The target was an HTH araC/xylS-type domain-containing protein from Paenibacillus, possibly just one domain of it.

Target sequence: MIDLRRKKASHQLKNAHEQITSNVRTYIQEHLAEGISLQMIADHVGLHPVYLSKVYKTVTRETIGDYLYSLRMKRASYLLLNSDLKIADVSKELGFLAPPHFIKIFKKHFGCTPQEFRTR

The binder was a nanobody (VHH). Both chains are numbered sequentially, without an antibody numbering scheme.

Starting binder: QVQLQESGGGLVQAGGSLRLSCAASGRTSIINMMGWFRQAPGTEREFVAAIEWDDGSTYYADSVKGRFTISIDKAKNTVYLQMNSLKPEDTAVYYCAAQVVTGDSLRSLYWGQGTQVTVSS

The two are predicted to dock like this:
């Protein structure tokens, strides 16, 4: 009896935590080009920021920032191949302040510059 | 949670100099980079210069290298743009920007209201 109650409560907690991380990812995808703070995400999902960070890392094995980084690199490659946006505009669309800094990060991730990526 | 206040804009003759300032307030401890953009009428907002808060690394647009210098005063939470050898092409509204990163590596941009720089020929 006690073991079944603990297992049921554990499954409900896991389901709630998985829904939270899904909601976080959806919020980030919808607001990618905007200023996103941990507080804004926490407010959206109804949690304290510190708790949200812990839940997210526990469920996904990565940080919210890790997810955002990977999403930005994927979006960068898509924009480079599927639009005529200038590199500086791609940088700005993805929330990077300095285009030279974006270029450095992009090159570290993909092994070539955004311009090289687009022309190859 | 971060507010930016630009100052130092104005009218100057070609070949002259101006110094722009941008004071940050609010939760300034999470700022990791500050910089400047500009926008002339009928054009897109373009990057001018940026500086990393911690190590002082600087970035410049090619059009301003050698003429503009970005610097910071951490004690005043202020970034400066020294603009020398100004050209009429530098005429624009100059916007201060701050990039903040939280402990989760989240990145957010904050913008000032802009200050007008006019370079007469």
């Amino acid at each position: 009896m006690i073991d079944l109650r603990r297992k049921k409560a554990s499954h409900q907690l896991k389901n709630a935590h998985e829904q939270i991380t899904s909601n976080v990812r959806t919020y980030i995808q919808e607001h990618l080009a905007e200023g996103i703070s941990l507080q804004m995400i926490a407010d959206h999902v109804g949690l304290h920021p510190v708790y949200l960070s812990k839940v997210y890392k526990t469920v996904t094995r990565e940080t919210i920032g890790d997810y955002l980084y990977s999403l930005r690199m994927k979006r960068a490659s898509y924009l480079l191949l599927n639009s005529d946006l200038k590199i500086a505009d791609v940088s700005k669309e993805l929330g990077f302040l300095a285009p030279p800094h974006f270029i450095k990060i992009f090159k570290k991730h993909f092994g070539c510059t955004p311009q090289e990526f687009r022309t190859r | 949670q971060v507010q930016l206040q630009e100052s130092g804009g104005g009218l100057v003759q070609a070949g002259g100099s101006l110094r722009l300032s941008c004071a940050a307030s609010g939760r300034t401890s999470i700022i990791n980079m500050m910089g400047w953009f500009r926008q002339a009428p009928g054009t897109e907002r373009e990057f001018v210069a940026a500086i990393e808060w911690d190590d002082g690394s600087t970035y410049y647009a090619d059009s301003v290298k050698g003429r503009f210098t970005i610097s910071i005063d951490k004690a005043k939470n202020t970034v400066y743009l020294q603009m020398n050898s100004l050209k009429p092409e530098d005429t624009a509204v100059y916007y201060c920007a701050a990039q903040v990163v939280t402990g989760d590596s989240l990145r957010s941009l904050y913008w000032g209201q802009g200050t007008q720089v006019t370079v007469s020929s």

The site had two main patches. Target L38, I64, G65 and L68 formed a largely nonpolar helical surface facing the binder's CDR3. The target stretch from L97 to H101 met all three CDRs and framework residues F37 and F47. Every structure and effect described here came from computational prediction rather than measurement. Each mutant was compared with the parent, the best design up to that point. Residues belong to the binder unless marked as the target's.

## Mutant 1: S105T, S108P

In CDR3, S105 lay against target G65, while S108 touched target G35 and hydrogen-bonded to the target I36 backbone. After these edits, predicted affinity stayed about level, and the parent was kept. The mutant could not be placed reliably, so contacts offered no explanation.

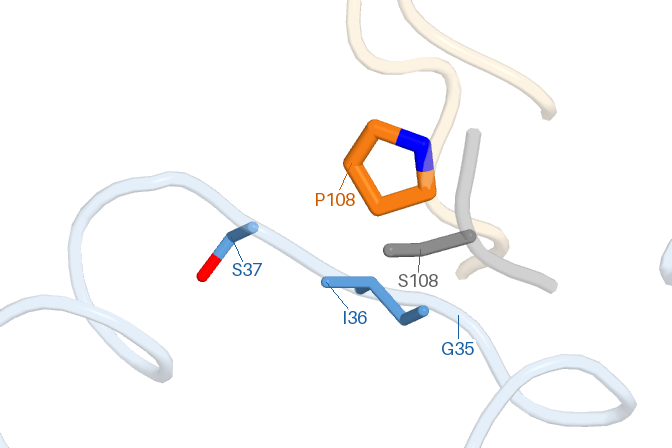
S108P near target G35, I36 and S37, with the old side chain gray, the new one orange and the target's residues blue. Dashes in these pictures mark polar contacts in a single prediction; a bond that most other predictions lack is treated as absent in the text.

## Mutant 2: V101A, S105G

Both edits shortened CDR3 residues: V101 had no consistent contact, and S105 rested on target G65. With them, predicted affinity climbed sharply, and this mutant became the parent. A101 remained out of contact and G105 only grazed target G65. T102 reached target S37, while Q99 loosened from target L97. Glycine may have let the loop settle more comfortably, though neither edit was tested alone.

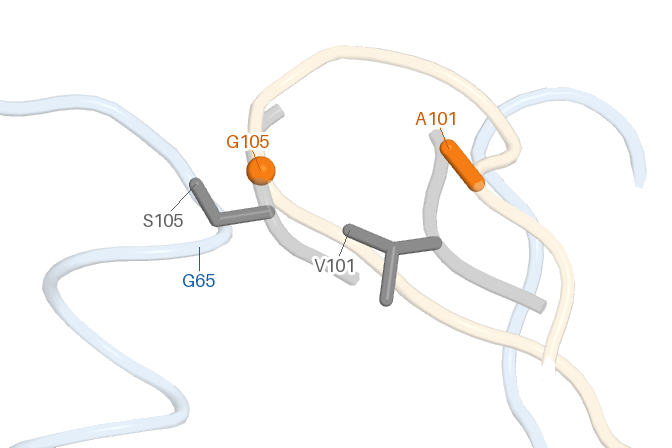
S105G and V101A, shown with target G65.

## Mutant 3: M33D, Q99E

M33 in CDR1 contacted target L97 and H101, and Q99 in CDR3 brushed target L97. The prediction flagged a drop in affinity, and the parent stayed. The binder shifted, D33 found no stable partner, and E99 only skimmed target L97 and H101. L106 also left target L68. In this background, the acids apparently did not make up for the lost nonpolar contact.

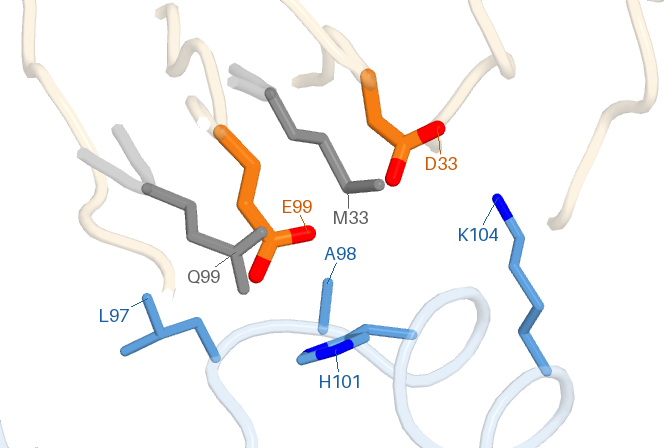
M33D and Q99E beside target L97, A98, H101 and K104.

## Mutant 4: N32L, E52Y

N32 in CDR1 had no regular partner, whereas E52 in CDR2 formed a salt bridge with target K104. According to the prediction, the edits made the binder worse at holding the target, and neither was kept. L32 stayed unengaged, and Y52 hydrogen-bonded to target H101. That neutral bond was probably a poor exchange for the charge pair.

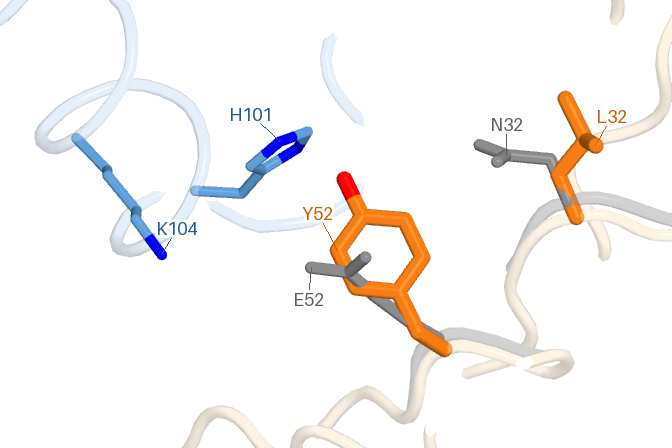
E52Y and N32L, with target H101 and K104.

## Mutant 5: M33D, G103D

M33 sat against target L97 and H101, and G103 in CDR3 lightly touched target L38. Predicted binding was greatly reduced, leaving the parent in place. No trustworthy pose emerged. An acid beside the nonpolar target L38 may have been costly, but its effect could not be separated from that of M33D.

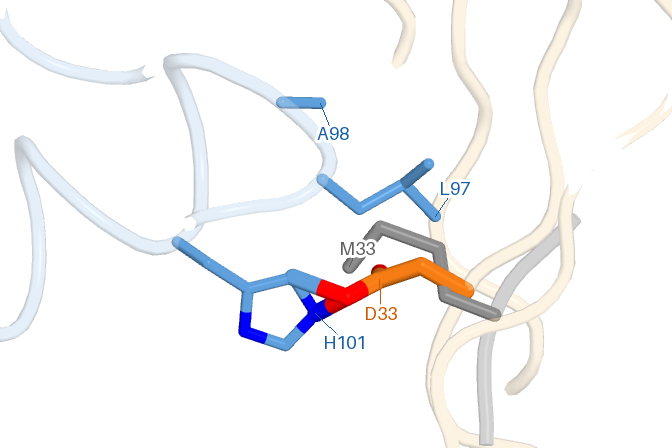
M33D near target L97, A98 and H101.

## Mutant 6: G105N, L106S, S108L

L106 nestled among target S37, L38, I64 and L68. Its neighbours made only light contact, G105 with target G65 and S108 with target G35 to S37. After the edits, the binder showed a predicted loss of affinity, and the parent was retained. In a changed pose, L108 took over target L38 and I64, while N105 and S106 hardly engaged. R107 gained a salt bridge with target D66, but F47 and Y59 lost target P100 and H101, respectively. Moving the leucine seemed to preserve one patch at the other's expense.

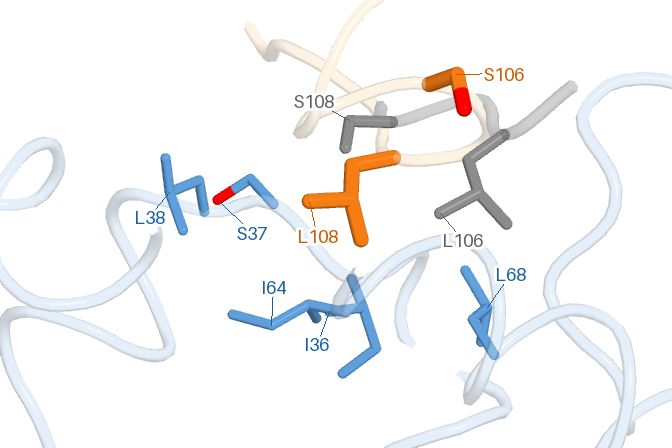
L106S and S108L near target I36, S37, L38, I64 and L68, with the old binder laid onto the new pose.

## Mutant 7: G103P, D104Y

G103 grazed target L38. D104 contacted target L38 and I64, hydrogen-bonded to target S53, and paired backbone to backbone with target G65. With these edits, predicted affinity fell steeply, and both were discarded. The placement was too uncertain to read. Proline may have constrained the turn, and tyrosine could not be expected to reproduce aspartate's short polar contact.

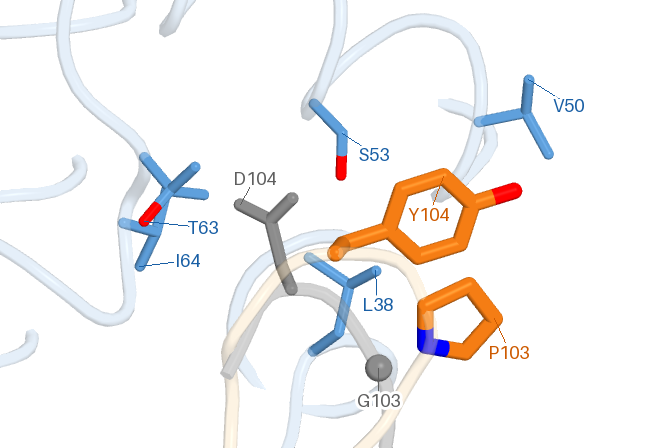
D104Y and G103P near target L38, V50, S53, T63 and I64.

## Mutant 8: E52T, G103F, L106Y

E52 paired with target K104, G103 skimmed target L38, and L106 occupied the nonpolar helical patch. The computed verdict was a large loss of affinity, so the parent stood. The binder repositioned, with F103 covering target L38, I64 and L68 and Y106 displaced to target G35. T52 lost the salt bridge, and framework E44 lost another with target K92. Filling the patch with an aromatic ring evidently did not offset these losses.

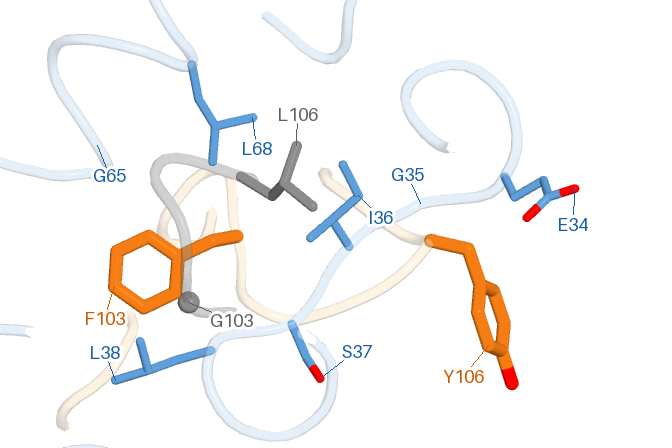
L106Y and G103F near target G35, S37, L38, G65 and L68, with the old binder laid onto the new pose.

## Mutant 9: G35W, E52K, L106I

G35 in CDR1 made no lasting contact, E52 bridged to target K104, and L106 lay on target L38, I64 and L68. The prediction rated this binder far worse at holding the target, and the parent was unchanged. W35 reached target L97 and A98, but M33 lost its contacts and F47 left target P99. I106 kept target L38 and I64 but missed target L68, and K52 had no partner. Tryptophan probably crowded its neighbours, while the charge reversal removed the attraction to target K104.

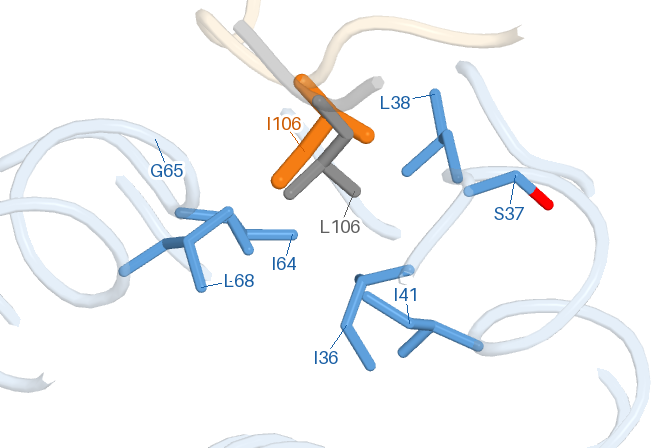
L106I among target I36, S37, L38, I64, G65 and L68.

## Mutant 10: Y59R, Q99F

Y59 in CDR2 rested on target P100 and H101, and Q99 just reached target L97. Modelled binding was much reduced, and the edits were dropped. No dependable pose was found. Aromatic rings sit well against proline, so replacing Y59 with a positive residue near target K104 was one plausible cause.

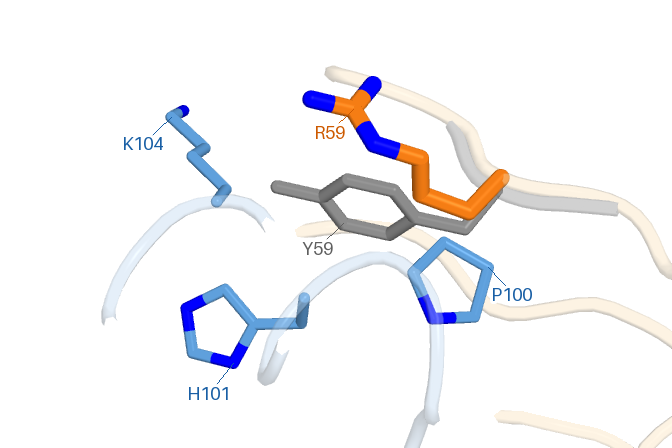
Y59R near target P100, H101 and K104, with the mutant laid onto the parent's pose.

## Mutant 11: D104T, L106D

D104 hydrogen-bonded to target S53 and G65, and L106 covered the adjacent nonpolar patch. After these edits, the binder was predicted to lose affinity, and the parent remained. The pose moved: T104 now touched target G35 and R72 and made a backbone bond with target I36, while D106 was disengaged. Burying a charge on this patch would be costly, which may explain the relocation.

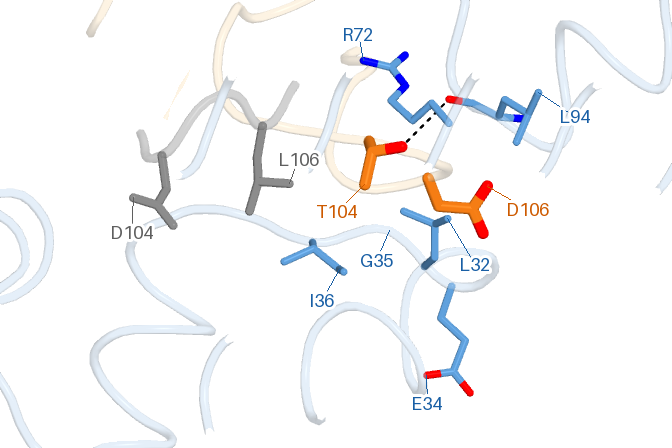
D104T and L106D near target E34, G35, I36 and R72, with the old binder laid onto the new pose.

## Mutant 12: D54S, S108G

D54 in CDR2 had no persistent contact, and S108 brushed target G35 to S37. With both replaced, predicted affinity dropped a long way, and the parent was kept. S54 stayed free, G108 grazed target I36, and R107 came close to the like-charged target R72. Repulsion or a looser loop may have contributed, but the contacts did not explain so large a loss.

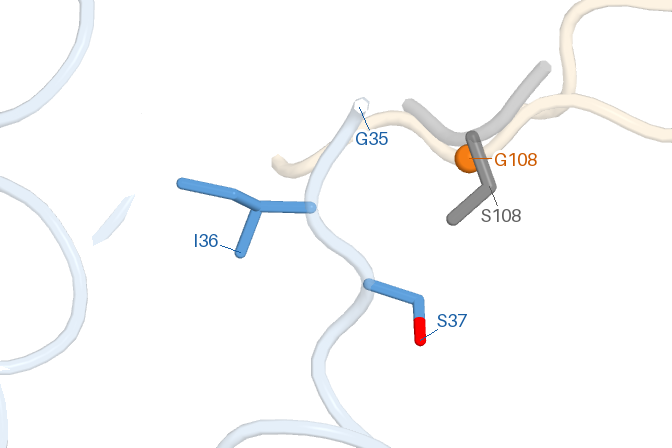
S108G beside target G35, I36 and S37.

## Mutant 13: G35E, T102N, G105I

G35 had no steady partner, T102 touched target S37, and G105 skimmed target G65. The prediction marked affinity as far lower, and nothing was carried forward. The complex could not be modelled with confidence. Replacing two glycines may have crowded the interface, though no single edit could be blamed.

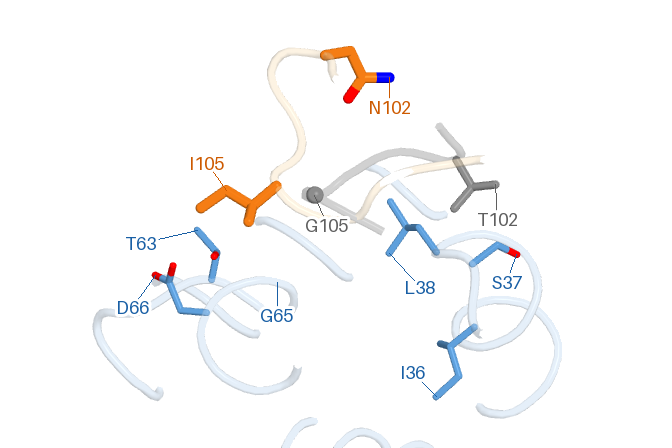
G105I and T102N near target S37, L38, T63, G65 and D66.

## Mutant 14: N32L, Q99E, L109K

N32 was out of contact, Q99 brushed target L97, and L109 in CDR3 leaned on that same leucine. According to the prediction, these edits made the binder better at holding the target, and the mutant became the parent. K109 kept contact with target L97 and added a hydrogen bond to the target G95 backbone. E99, A97 and framework W111 also closed around target L97 as M33 left it. L32 remained free, and D104 left target L38. Lysine probably suited the spot by combining a nonpolar stem with a polar tip. N32L and Q99E had each appeared in a losing mutant, making L109K a plausible but unisolated contributor.

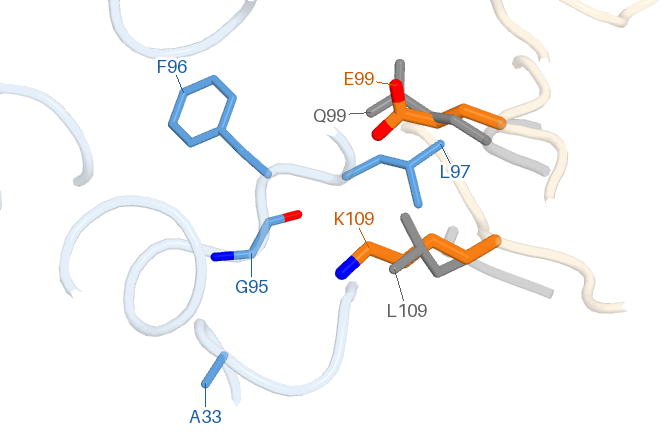
L109K and Q99E with target A33, G95, F96 and L97.

## Mutant 15: D104Y, S108V

D104 hydrogen-bonded to target S53 and the target G65 backbone, while S108 grazed target S37. Predicted binding was sharply reduced, so the parent stayed. Y104 kept the backbone bond and touched target L38 and S53, and V108 settled on target S37. The hydrogen bond to target S53 disappeared, however, suggesting that it mattered more than added bulk.

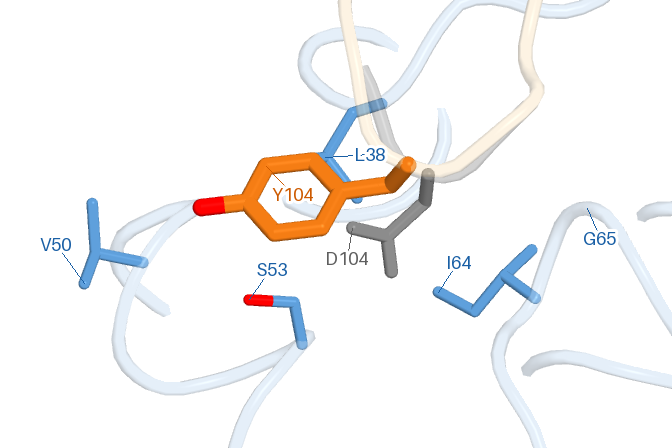
D104Y beside target L38, V50, S53, I64 and G65.

## Mutant 16: A97L, E99V, R107V

In CDR3, A97 and E99 both contacted target L97, and R107 lightly touched target I36 and H101. After the edits, the binder showed a large predicted loss of affinity, and all three were rejected. The new binder L97 still met target L97, but V99 and V107 made only glancing contacts. W111 left target L97, and K109 lost its bond to target G95. The greasier side chains seemed to disrupt an already close fit.

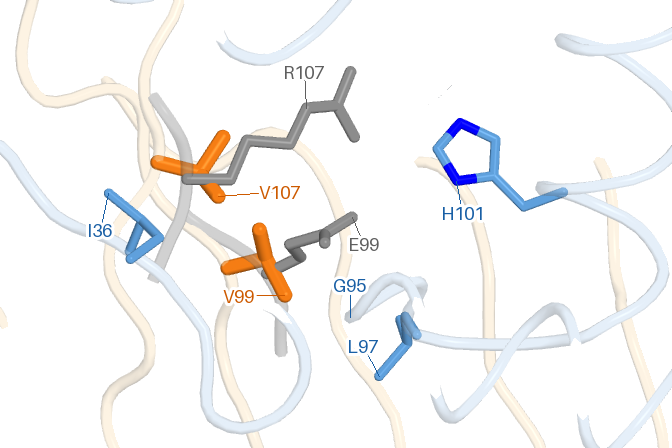
E99V and R107V near target I36, G95, L97 and H101.

## Mutant 17: M33D, R107S

M33 now touched only target H101, and R107 brushed target I36 and H101. With these edits, predicted affinity rose, and both were kept. D33 contacted target P100 and H101 and hydrogen-bonded to the latter's backbone, while S107 skimmed target I36 and S37. L32 gained target H101, and A50 and E52 gained target P100, although F47 and Y59 each gave up some contact. M33D had appeared in two losing mutants. It may have fitted here because other residues already covered target L97, though R107S could also have supplied the gain.

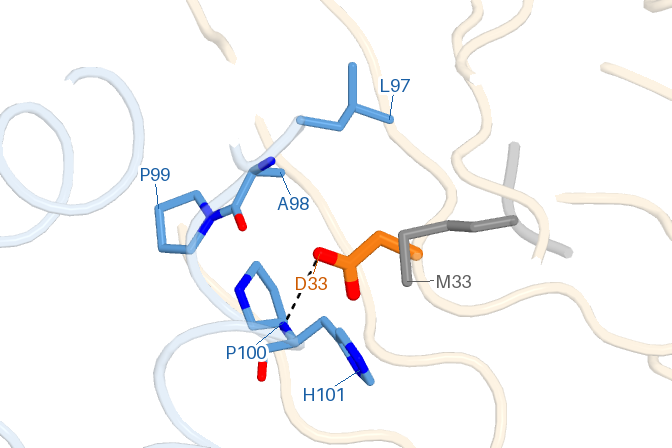
M33D beside target L97, A98, P99, P100 and H101.

## The final design

Mutant 17 was the best overall, with a confidently modelled interface and far stronger predicted binding than the starting binder. It carried N32L, M33D, Q99E, V101A, S105G, R107S and L109K.

Final binder: QVQLQESGGGLVQAGGSLRLSCAASGRTSIILDMGWFRQAPGTEREFVAAIEWDDGSTYYADSVKGRFTISIDKAKNTVYLQMNSLKPEDTAVYYCAAEVATGDGLSSKYWGQGTQVTVSS

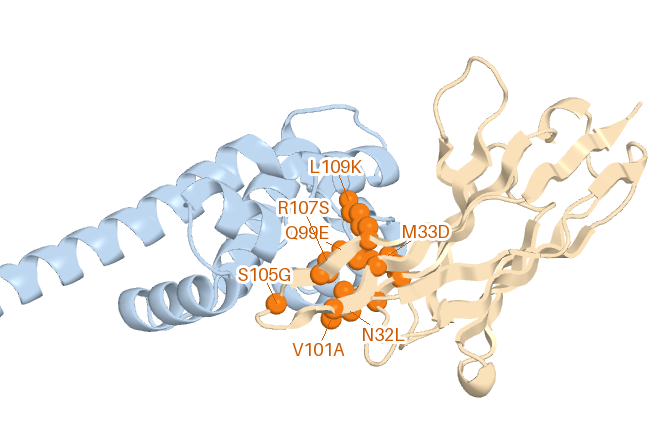
The final complex, with the target pale blue, the binder pale orange and side chains that differ from the start as orange spheres.

## What the predictions favored

On the helical patch, the predictions favored leucine at 106 against target L38 and I64, aspartate at 104 bonding to target S53, and glycines at 103 and 105. Around target L97, they favored a close enclosure of F37, A97, E99, K109 and W111, with E99 and K109 also bonding to the target backbone. Target P99 and P100 were met by the aromatic F47 and Y59. Acids suited the neighbouring surface, with E52 and D54 pairing with target K104 and, in the final background, D33 bonding to target H101.

The predictions argued against removing the acids at 52, 54 or 104, replacing L106 or Y59, and adding bulk at 35, 97, 103 or 105. Because edits always came in groups, these preferences were inferences, best supported at 52, 104 and 106, where several different replacements all accompanied predicted losses.